This site on a Thermococcus nucleotidyltransferase poses a problem of mixed chemistry. Its helices expose aromatic rings among acidic and basic side chains, so an antibody must cover nonpolar surface while accommodating both kinds of charge.

The target sequence is: MSRAKVRSFGFEELLGEILKEGLFWAALGRPSEVMPFLRGKLLSNGIGVEGGRREYLEYLLDDLERFYKRVSWSDEIDERHWKALRSFHRDIVSVISSERA

The starting antibody Fv is: VH: DVQLQESGPSLVKPSQTLSLTCSVTGDSITYLDWSWIRKFPGNRLEYMGFVSISGSSTYNPSLKSRISITRDTSKNQYYLDLNSVTTEDTATYYCANKRLVYWGQGTLVTVSA VL: DIVLTQSPATLSVTPGNSVSLSCRASQSVDLMLHWYQQKSHESPRLLIKYAFLLESGIPSRFSGSGSGTDFTLSINSVETEDFGMYFCQQDDDDPYTFGGGTKLEIK

The two are predicted to dock like this:
């Protein structure tokens, strides 16, 4: 399945688009499809680490999954949800960036 | 299994610099942002600042130029230096990650003549 | 700085009863409000993230609600191990700040 939004931008920007798509899936009542897709994209980009980095990344991903499930009951996704998502994105990108350094 | 442990003096004289070390085990400190928090007598908590994975630091403006948070990646430690202390800096000091998920056990520092 | 005002300052409760703790922010923090418990001689313990998200390993008798400026931590059927201090904390804007705390004590 091709994503029309895959571009020459860096991985961090691709991750941002994937996280935004997660809210879209949650709003459609399909939050269970988001996390396998995100984890698959992380793995295909070589993001799978050992030790404490992996533990904190998994912590963040588990939180994100529960966040998506919780918001799927919402009739409206608004600025509060986008702000929380940006916080997840920043933290995940930070952990991933330290791996690639 | 990320674990944090504060170390340093328990007693500091007024006008001196309070220096604390946080030793991190279970992972490299280069992978997260790391913070210092303090709890005053009377249960007031203050977020003092953090050092980022880039090595840059962000500080609570209330501490202005008195505070420095740095790290030494070769020792897997990060540090608090608080200059020109007064008795009002008496507190329990905690190290933690930026988002306050992992905490050290805390160390009481008393500022007294 | 964003000021978080917790009320009541002290809450006395008989085990088995339910309580609600309030946190009000001086400006909207949207969902960026988190709850911590601190027992005597222990480090703070994260309970609730993003106003409503229960931290893994925290008993389901704890729950959180609210957004913007008004937030509530609820404890259904308080147990003896729940006594201690409760703090709210915001990370919406720098500097991050904490509320003044609510002491939950046995009646």
């Amino acid at each position: 399945m091709s994503r029309a939004k895959v571009r020459s931008f860096g991985f961090e920007e691709l991750l941002g688009e994937i996280l935004k798509e997660g809210l879209f899936w949650a709003a459609l009542g399909r939050p269970s499809e988001v996390m396998p897709f995100l984890r698959g994209k992380l793995l295909s980009n070589g993001i799978g680490v050992e030790g404490g980095r992996r533990e904190y990344l998994e912590y963040l991903l588990d939180d994100l999954e529960r966040f998506y499930k919780r918001v799927s009951w919402s009739d409206e996704i608004d600025e509060r949800h986008w702000k929380a998502l940006r916080s997840f994105h920043r933290d995940i990108v930070s952990v991933i960036s330290s791996e690639r350094a | 299994d990320v674990q944090l442990q504060e170390s340093g003096p328990s007693l500091v004289k007024p006008s001196q610099t309070l220096s604390l070390t946080c030793s991190v085990t279970g992972d490299s400190i280069t992978y997260l942002d790391w913070s210092w928090i303090r709890k005053f007598p009377g249960n007031r908590l203050e977020y003092m600042g953090f050092v980022s994975i880039s090595g840059s630091s962000t500080y609570n403006p209330s501490l202005k130029s008195r505070i420095s948070i740095t790290r030494d990646t070769s020792k897997n430690q990060y540090y608090l230096d608080l200059n020109s202390v007064t008795t009002e800096d008496t507190a329990t000091y905690y190290c933690a990650n930026k988002r306050l998920v992992y905490w050290g056990q805390g160390t009481l520092v008393t500022v007294s003549a | 700085d964003i000021v978080l005002t917790q009320s009541p300052a002290t809450l006395s409760v008989t085990p088995g009863n339910s309580v609600s703790l309030s946190c009000r922010a001086s400006q909207s923090v949207d969902l960026m409000l988190h709850w911590y418990q601190q027992k005597s001689h222990e480090s703070p313990r994260l309970l609730i993230k993003y106003a409503f998200l229960l931290e893994s390993g925290i008993p389901s008798r704890f729950s959180g609600s609210g957004s913007g400026t008004d937030f509530t931590l609820s404890i259904n059927s308080v147990e003896t191990e729940d006594f201690g201090m409760y703090f709210c904390q915001q990370d919406d804007d720098d500097p991050y700040t904490f509320g003044g705390g609510t002491k939950l004590e046995i009646k």

All structures and binding effects here come from computation rather than experiment. Numbering is sequential along each chain. Antibody residues carry VH or VL, and all others are the target's. Each variant is built on and compared with the baseline, the best design so far.

## Variant 1

Is it true that changing VL methionine 32 to alanine makes little difference to binding?

No, predicted binding deteriorates sharply, and the baseline stays. The methionine, in CDR-L1, rests against Lys83, whereas the variant cannot be placed reliably on the target. Alanine is probably too short to cover the lysine's hydrocarbon stem.

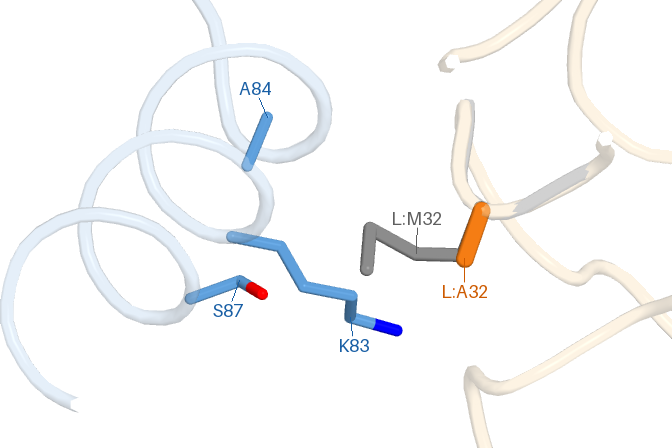
VL methionine 32 to alanine is laid onto the earlier pose near Lys83, with the old side chain gray, the new one orange and target residues blue. Dashes in these pictures mark polar contacts in a single prediction; a bond that most other predictions lack is treated as absent in the text.

## Variant 2

Should changing VH tyrosine 31 to phenylalanine, VH isoleucine 53 to threonine and VL phenylalanine 52 to isoleucine be a worry?

No, it is expected to enhance binding, and all three enter the baseline. VH Tyr31 lies against Arg53 and Ser98, while the phenylalanine meets Gly52, Arg53 and Tyr56, perhaps settling more easily without the hydroxyl. Nearby, VH Asp27 gains a salt bridge to Arg53. VH Thr53 loosens the contact with Ser94, and VL Ile52 loses Phe67 but keeps Arg70. No single replacement can take the credit.

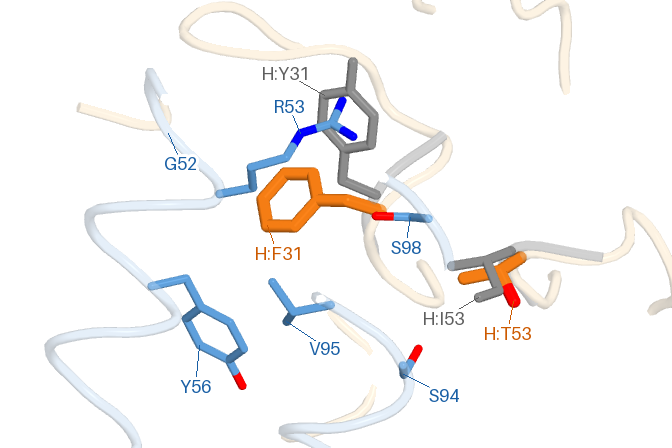
VH tyrosine 31 to phenylalanine and isoleucine 53 to threonine appear with Arg53, Tyr56 and Ser94.

## Variant 3

Does changing VH phenylalanine 31 to tyrosine, VH leucine 32 to glycine and VL isoleucine 52 to phenylalanine improve recognition?

No, modelled recognition worsens greatly, so the baseline stands. The outgoing residues touch the Gly52 to Tyr56 stretch and Arg70, and no dependable complex emerges without them. Two replacements restore starting residues, which casts suspicion on the glycine: it removes the leucine's packing against Tyr56 and may loosen CDR-H1.

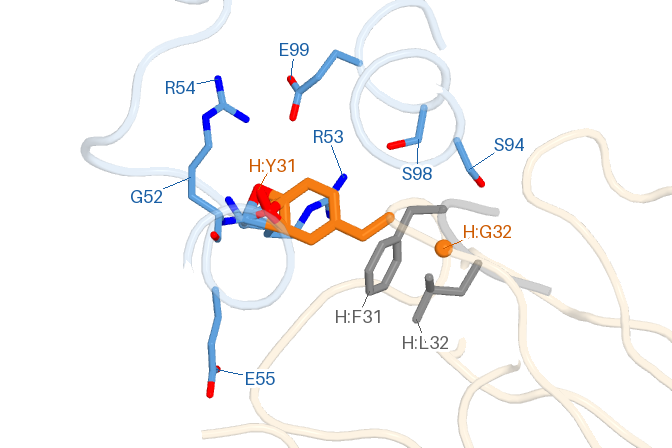
VH phenylalanine 31 to tyrosine and leucine 32 to glycine appear near Gly52, Arg53 and Ser98.

## Variant 4

Could you say whether VH arginine 99 to glutamate is favorable for binding?

It is predicted to be favorable, and it joins the baseline. The arginine, in CDR-H3, hydrogen bonds to Ser87 and forms a salt bridge with Asp91, but lies near the positive Arg90. Glutamate escapes that repulsion, yet loses those bonds and faces the negative Asp91. The contacts do not readily explain the gain.

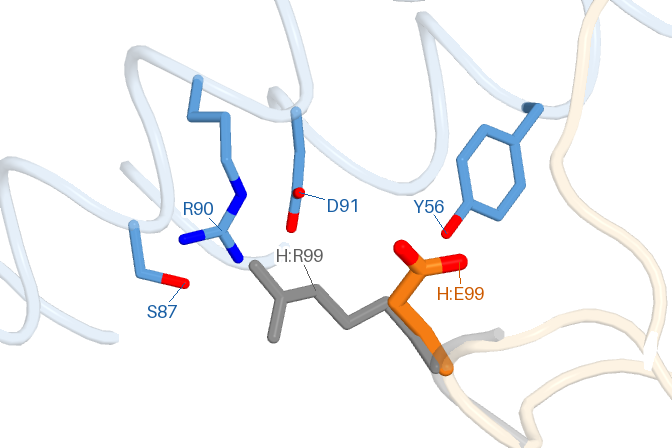
VH arginine 99 to glutamate is shown with Ser87, Arg90 and Asp91.

## Variant 5

True or false: binding changes little with VH threonine 30 to serine, VH leucine 100 to glycine, VL methionine 32 to phenylalanine and VL isoleucine 52 to phenylalanine?

False; computed binding deteriorates greatly, and none is kept. In the baseline, VH Thr30 grazes Arg53 and Ser98, VH Leu100 has no lasting contact, and VL Ile52 meets Arg70. The variant's placement is uncertain. A rigid ring may fit Lys83 less well than the flexible VL Met32, though that replacement is not isolated.

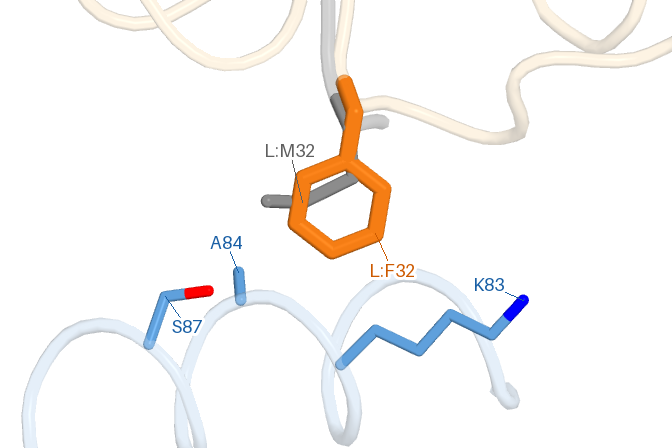
VL methionine 32 to phenylalanine is shown with Lys83, Ala84 and Ser87.

## Variant 6

Is there reason to worry about VL aspartate 30 to tyrosine?

Yes, binding is predicted to worsen severely, and the baseline stays. The aspartate, in CDR-L1, lies against Arg80 and forms a salt bridge with Lys83. The variant has no trustworthy bound arrangement, suggesting that this baseline depends on the charge pair.

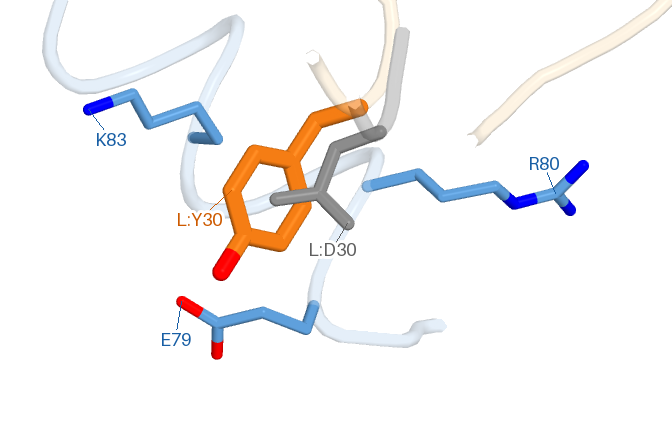
VL aspartate 30 to tyrosine appears beside Glu79, Arg80 and Lys83.

## Variant 7

Do VH threonine 30 to serine, VH serine 54 to asparagine, VH valine 101 to leucine and VL isoleucine 52 to phenylalanine confer better recognition?

No, predicted recognition is far worse, and all are dropped. VH Ser30 loses a faint contact with Arg53, and VH position 54 still has no steady partner. VH Leu101 meets Tyr56 and Tyr59 as valine does, while VL Phe52 regains Phe67. These modest shifts leave the large loss unexplained.

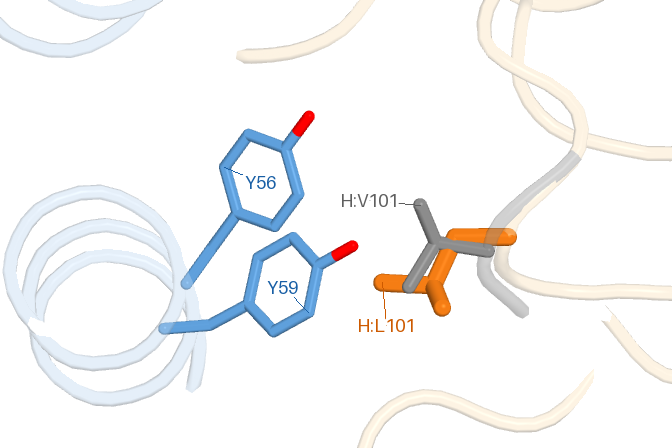
VH valine 101 to leucine is shown with Tyr56 and Tyr59.

## Variant 8

Would you call VH threonine 58 to tyrosine, VL aspartate 30 to tyrosine and VL tyrosine 96 to tryptophan a favorable set?

No, it is computed to be strongly unfavorable, and the baseline holds. Neither VH Thr58 nor VL Tyr96 steadily touches the target, and the variant yields no convincing complex. Losing the salt bridge from VL Asp30 to Lys83 could suffice, as variant 6 suggests.

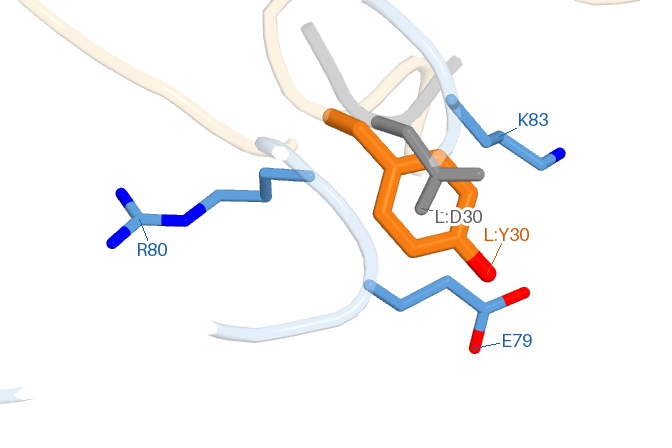
VL aspartate 30 to tyrosine is drawn with Glu79, Arg80 and Lys83.

## Variant 9

Is it true that VH glutamate 99 to lysine, VL isoleucine 52 to phenylalanine and VL tyrosine 96 to tryptophan leave binding much the same?

No, predicted binding deteriorates, and none is carried forward. VH Lys99 turns repulsion from Asp91 into a salt bridge and hydrogen bonds to Ser87. VL Phe52 adds Phe67, while VL position 96 remains without steady contact. The contacts look better, so they do not account for the decline.

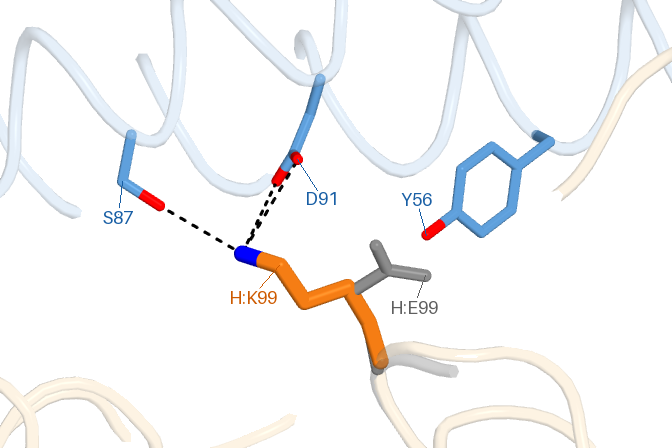
VH glutamate 99 to lysine appears with Tyr56, Ser87 and Asp91.

## Variant 10

Should I be concerned about VH glutamate 99 to arginine, VL leucine 31 to methionine and VL isoleucine 52 to phenylalanine?

Yes, binding is expected to worsen, so the baseline remains. VL Met31 keeps the leucine's contacts with Arg80 and His81, and VL Phe52 reaches Phe67. VH Arg99 recovers its bonds to Ser87 and Asp91 but again approaches Arg90. That repulsion may contribute, which would agree with variant 4.

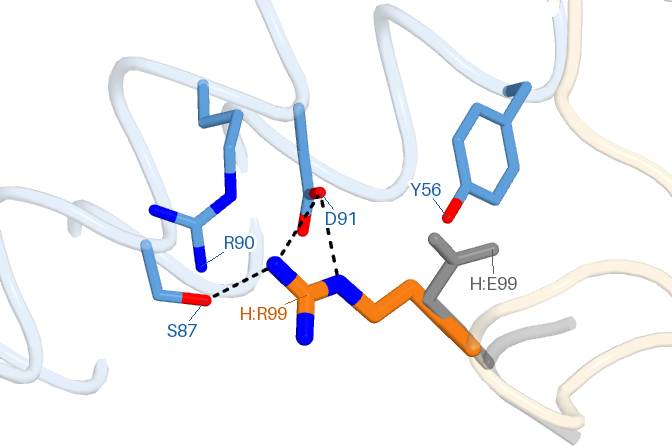
VH glutamate 99 to arginine appears with Ser87, Arg90 and Asp91.

## Variant 11

Does recognition improve with VH glycine 26 to histidine, VL aspartate 30 to tryptophan and VL leucine 31 to valine?

No, modelled recognition falls steeply, and the set is discarded. The baseline has a backbone hydrogen bond from VH Gly26 to Gly52, a salt bridge from VL Asp30 to Lys83, and VL Leu31 against Arg80 and His81. Disturbing any could matter, but the variant's position is too uncertain to tell.

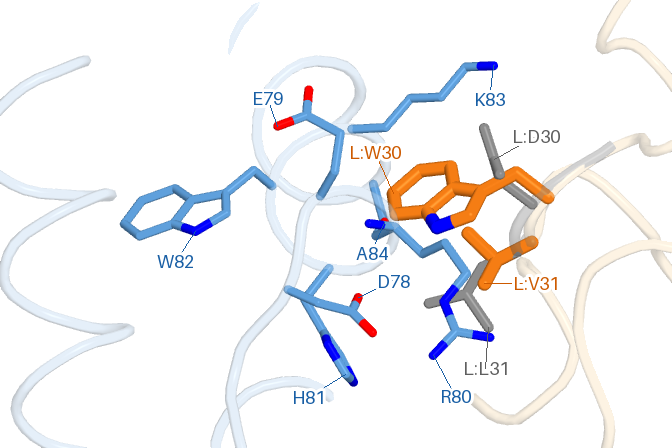
VL aspartate 30 to tryptophan and leucine 31 to valine are laid onto the earlier pose near Arg80, His81 and Lys83.

## Variant 12

Could you say whether VH glutamate 99 to lysine, VH leucine 100 to glycine, VL aspartate 30 to tyrosine and VL isoleucine 52 to phenylalanine are favorable together?

Yes, the prediction is favorable, and this becomes the baseline. VH Lys99 bonds to Ser87 and pairs with Asp91, which the glutamate repels. VL Tyr30 gives up the salt bridge but lies across Glu79, Arg80 and Lys83. VL Phe52 adds Phe67 and a backbone hydrogen bond to Arg70.

Each replacement also appears in a losing variant, so context evidently matters. VH Gly100, like the leucine, has no steady contact, but might let CDR-H3 adjust around the neighboring lysine. No variant tests that alone.

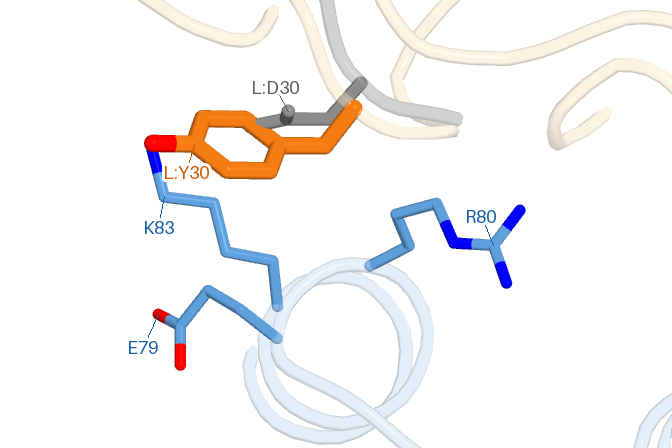
VL aspartate 30 to tyrosine is shown with Glu79, Arg80 and Lys83.

## Variant 13

True or false: VH asparagine 97 to valine, VL leucine 54 to tryptophan and VL glutamate 55 to leucine hardly affect binding?

False; computed binding deteriorates sharply, and the baseline is unchanged. VH Asn97 only brushes Tyr56, while in CDR-L2 the VL Leu54 backbone hydrogen bonds to Arg66 and VL Glu55 to Tyr59. The variant has no reliable placement. Leucine cannot reproduce the glutamate's bond, which is one possible cause.

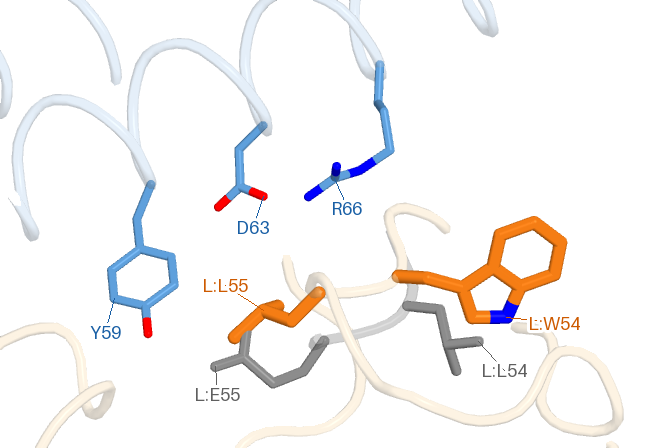
VL glutamate 55 to leucine and leucine 54 to tryptophan appear with Tyr59, Asp63 and Arg66.

## Variant 14

Is VH phenylalanine 31 to aspartate anything to worry about?

Yes, binding is predicted to worsen greatly, so phenylalanine stays. Its ring touches Gly52, Arg53, Tyr56 and Val95. Aspartate keeps only Arg53 of these, adding a salt bridge there and a hydrogen bond to Ser98, while VH Asp27 loses its bond to Gly52. The new polar contacts apparently cannot repay the lost packing.

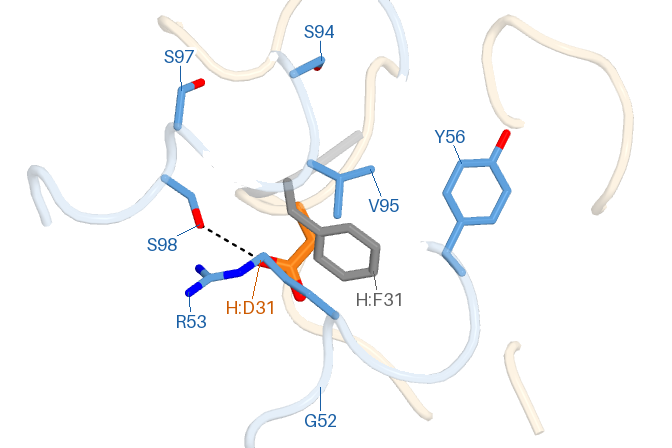
VH phenylalanine 31 to aspartate is shown with Gly52, Arg53, Tyr56, Val95 and Ser98.

## Variant 15

Does VL tyrosine 30 to tryptophan confer improved recognition?

No, predicted recognition worsens, and tyrosine is retained. Both rings lie against Glu79, Arg80 and Lys83, so the larger one finds no new partner. Tyrosine's shape or hydroxyl may suit this charged patch better, though the contacts do not distinguish them.

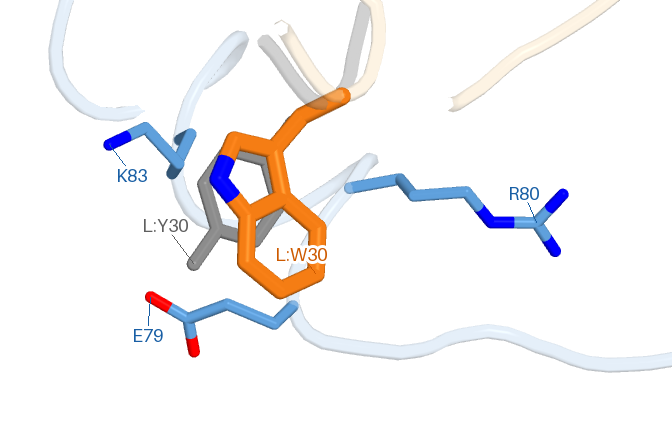
VL tyrosine 30 to tryptophan appears beside Glu79, Arg80 and Lys83.

## Variant 16

Would VH leucine 32 to isoleucine, VL tyrosine 30 to tryptophan and VL tyrosine 50 to glutamine be favorable?

No, they are modelled as highly unfavorable and are not adopted. VH Leu32 rests on Tyr56, while VL Tyr50 covers Ala84, Ser87 and Phe88 and hydrogen bonds to Ser87. No clear binding arrangement emerges for the variant. The loss exceeds that from tryptophan alone, suggesting a further cost from the missing ring, the altered branching or both.

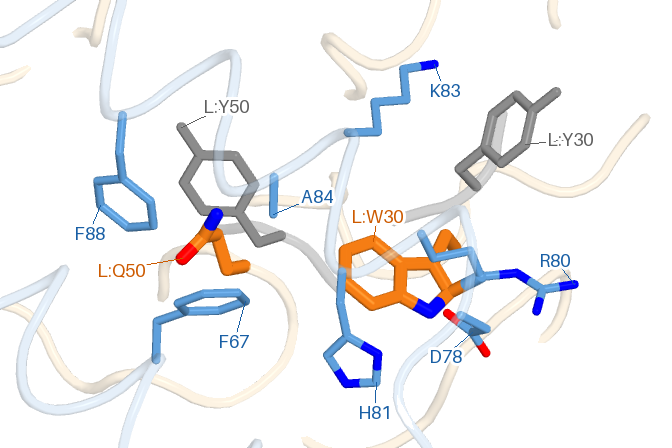
VL tyrosine 30 to tryptophan and tyrosine 50 to glutamine appear with Arg80, Lys83, Ala84 and Phe88.

## Variant 17

Is it true that VH aspartate 27 to glutamate, VH lysine 99 to proline, VH valine 101 to isoleucine and VL tyrosine 30 to tryptophan change binding very little?

No, predicted binding deteriorates severely, and the baseline stands. VH Asp27 bonds to the backbone of Gly52 and Arg53, and VH Val101 meets Tyr56 and Tyr59. The variant cannot be positioned with confidence. Larger side chains may fit poorly, proline cannot pair with Asp91, and the tryptophan is already unfavorable alone.

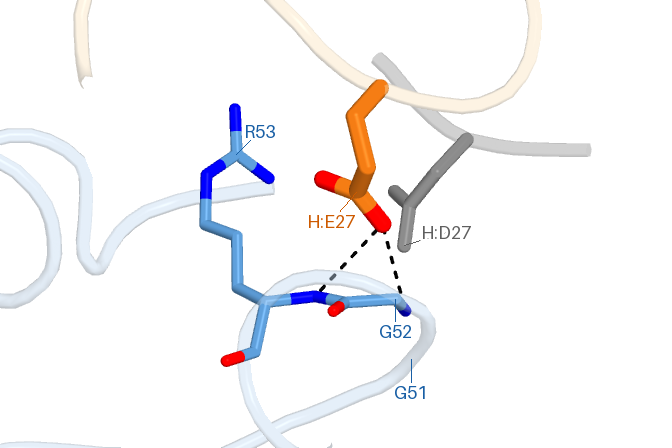
VH aspartate 27 to glutamate is shown with Gly51, Gly52 and Arg53.

## What does this target want from a binder?

The best design overall is variant 12: VH: DVQLQESGPSLVKPSQTLSLTCSVTGDSITFLDWSWIRKFPGNRLEYMGFVSTSGSSTYNPSLKSRISITRDTSKNQYYLDLNSVTTEDTATYYCANKKGVYWGQGTLVTVSA VL: DIVLTQSPATLSVTPGNSVSLSCRASQSVYLMLHWYQQKSHESPRLLIKYAFLLESGIPSRFSGSGSGTDFTLSINSVETEDFGMYFCQQDDDDPYTFGGGTKLEIK

It differs from the start by VH Phe31, Thr53, Lys99 and Gly100, and VL Tyr30. Its predicted binding is far better, and its interface is modelled with confidence.

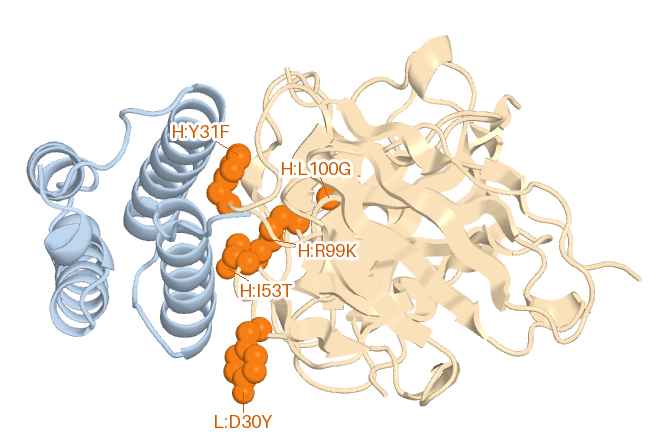
The final complex shows the target in pale blue and the binder in pale orange, with side chains that differ from the start as orange spheres.

The predictions favor hydrophobic cover around Tyr56, supplied by VH Phe31, Leu32, Val101 and Tyr102, with the short VH Asp27 bonding to the nearby target backbone. They also favor aromatic VL Tyr50 against Phe88, aliphatic VL Leu31 against Arg80, and retaining VL Met32. Polar side chains complete the interface: VL Lys49 pairs with Asp63, VL Glu55 bonds to Tyr59, and VL Asp92 pairs with Lys83. Most of these positions are never varied alone.

VH Lys99, VL Tyr30 and VL Phe52 are favored as a set with VH Gly100, so their benefit may not transfer separately. The predictions disfavor aspartate at VH 31, alanine at VL 32 and tryptophan at VL 30, and they caution against judging a replacement by a new salt bridge alone.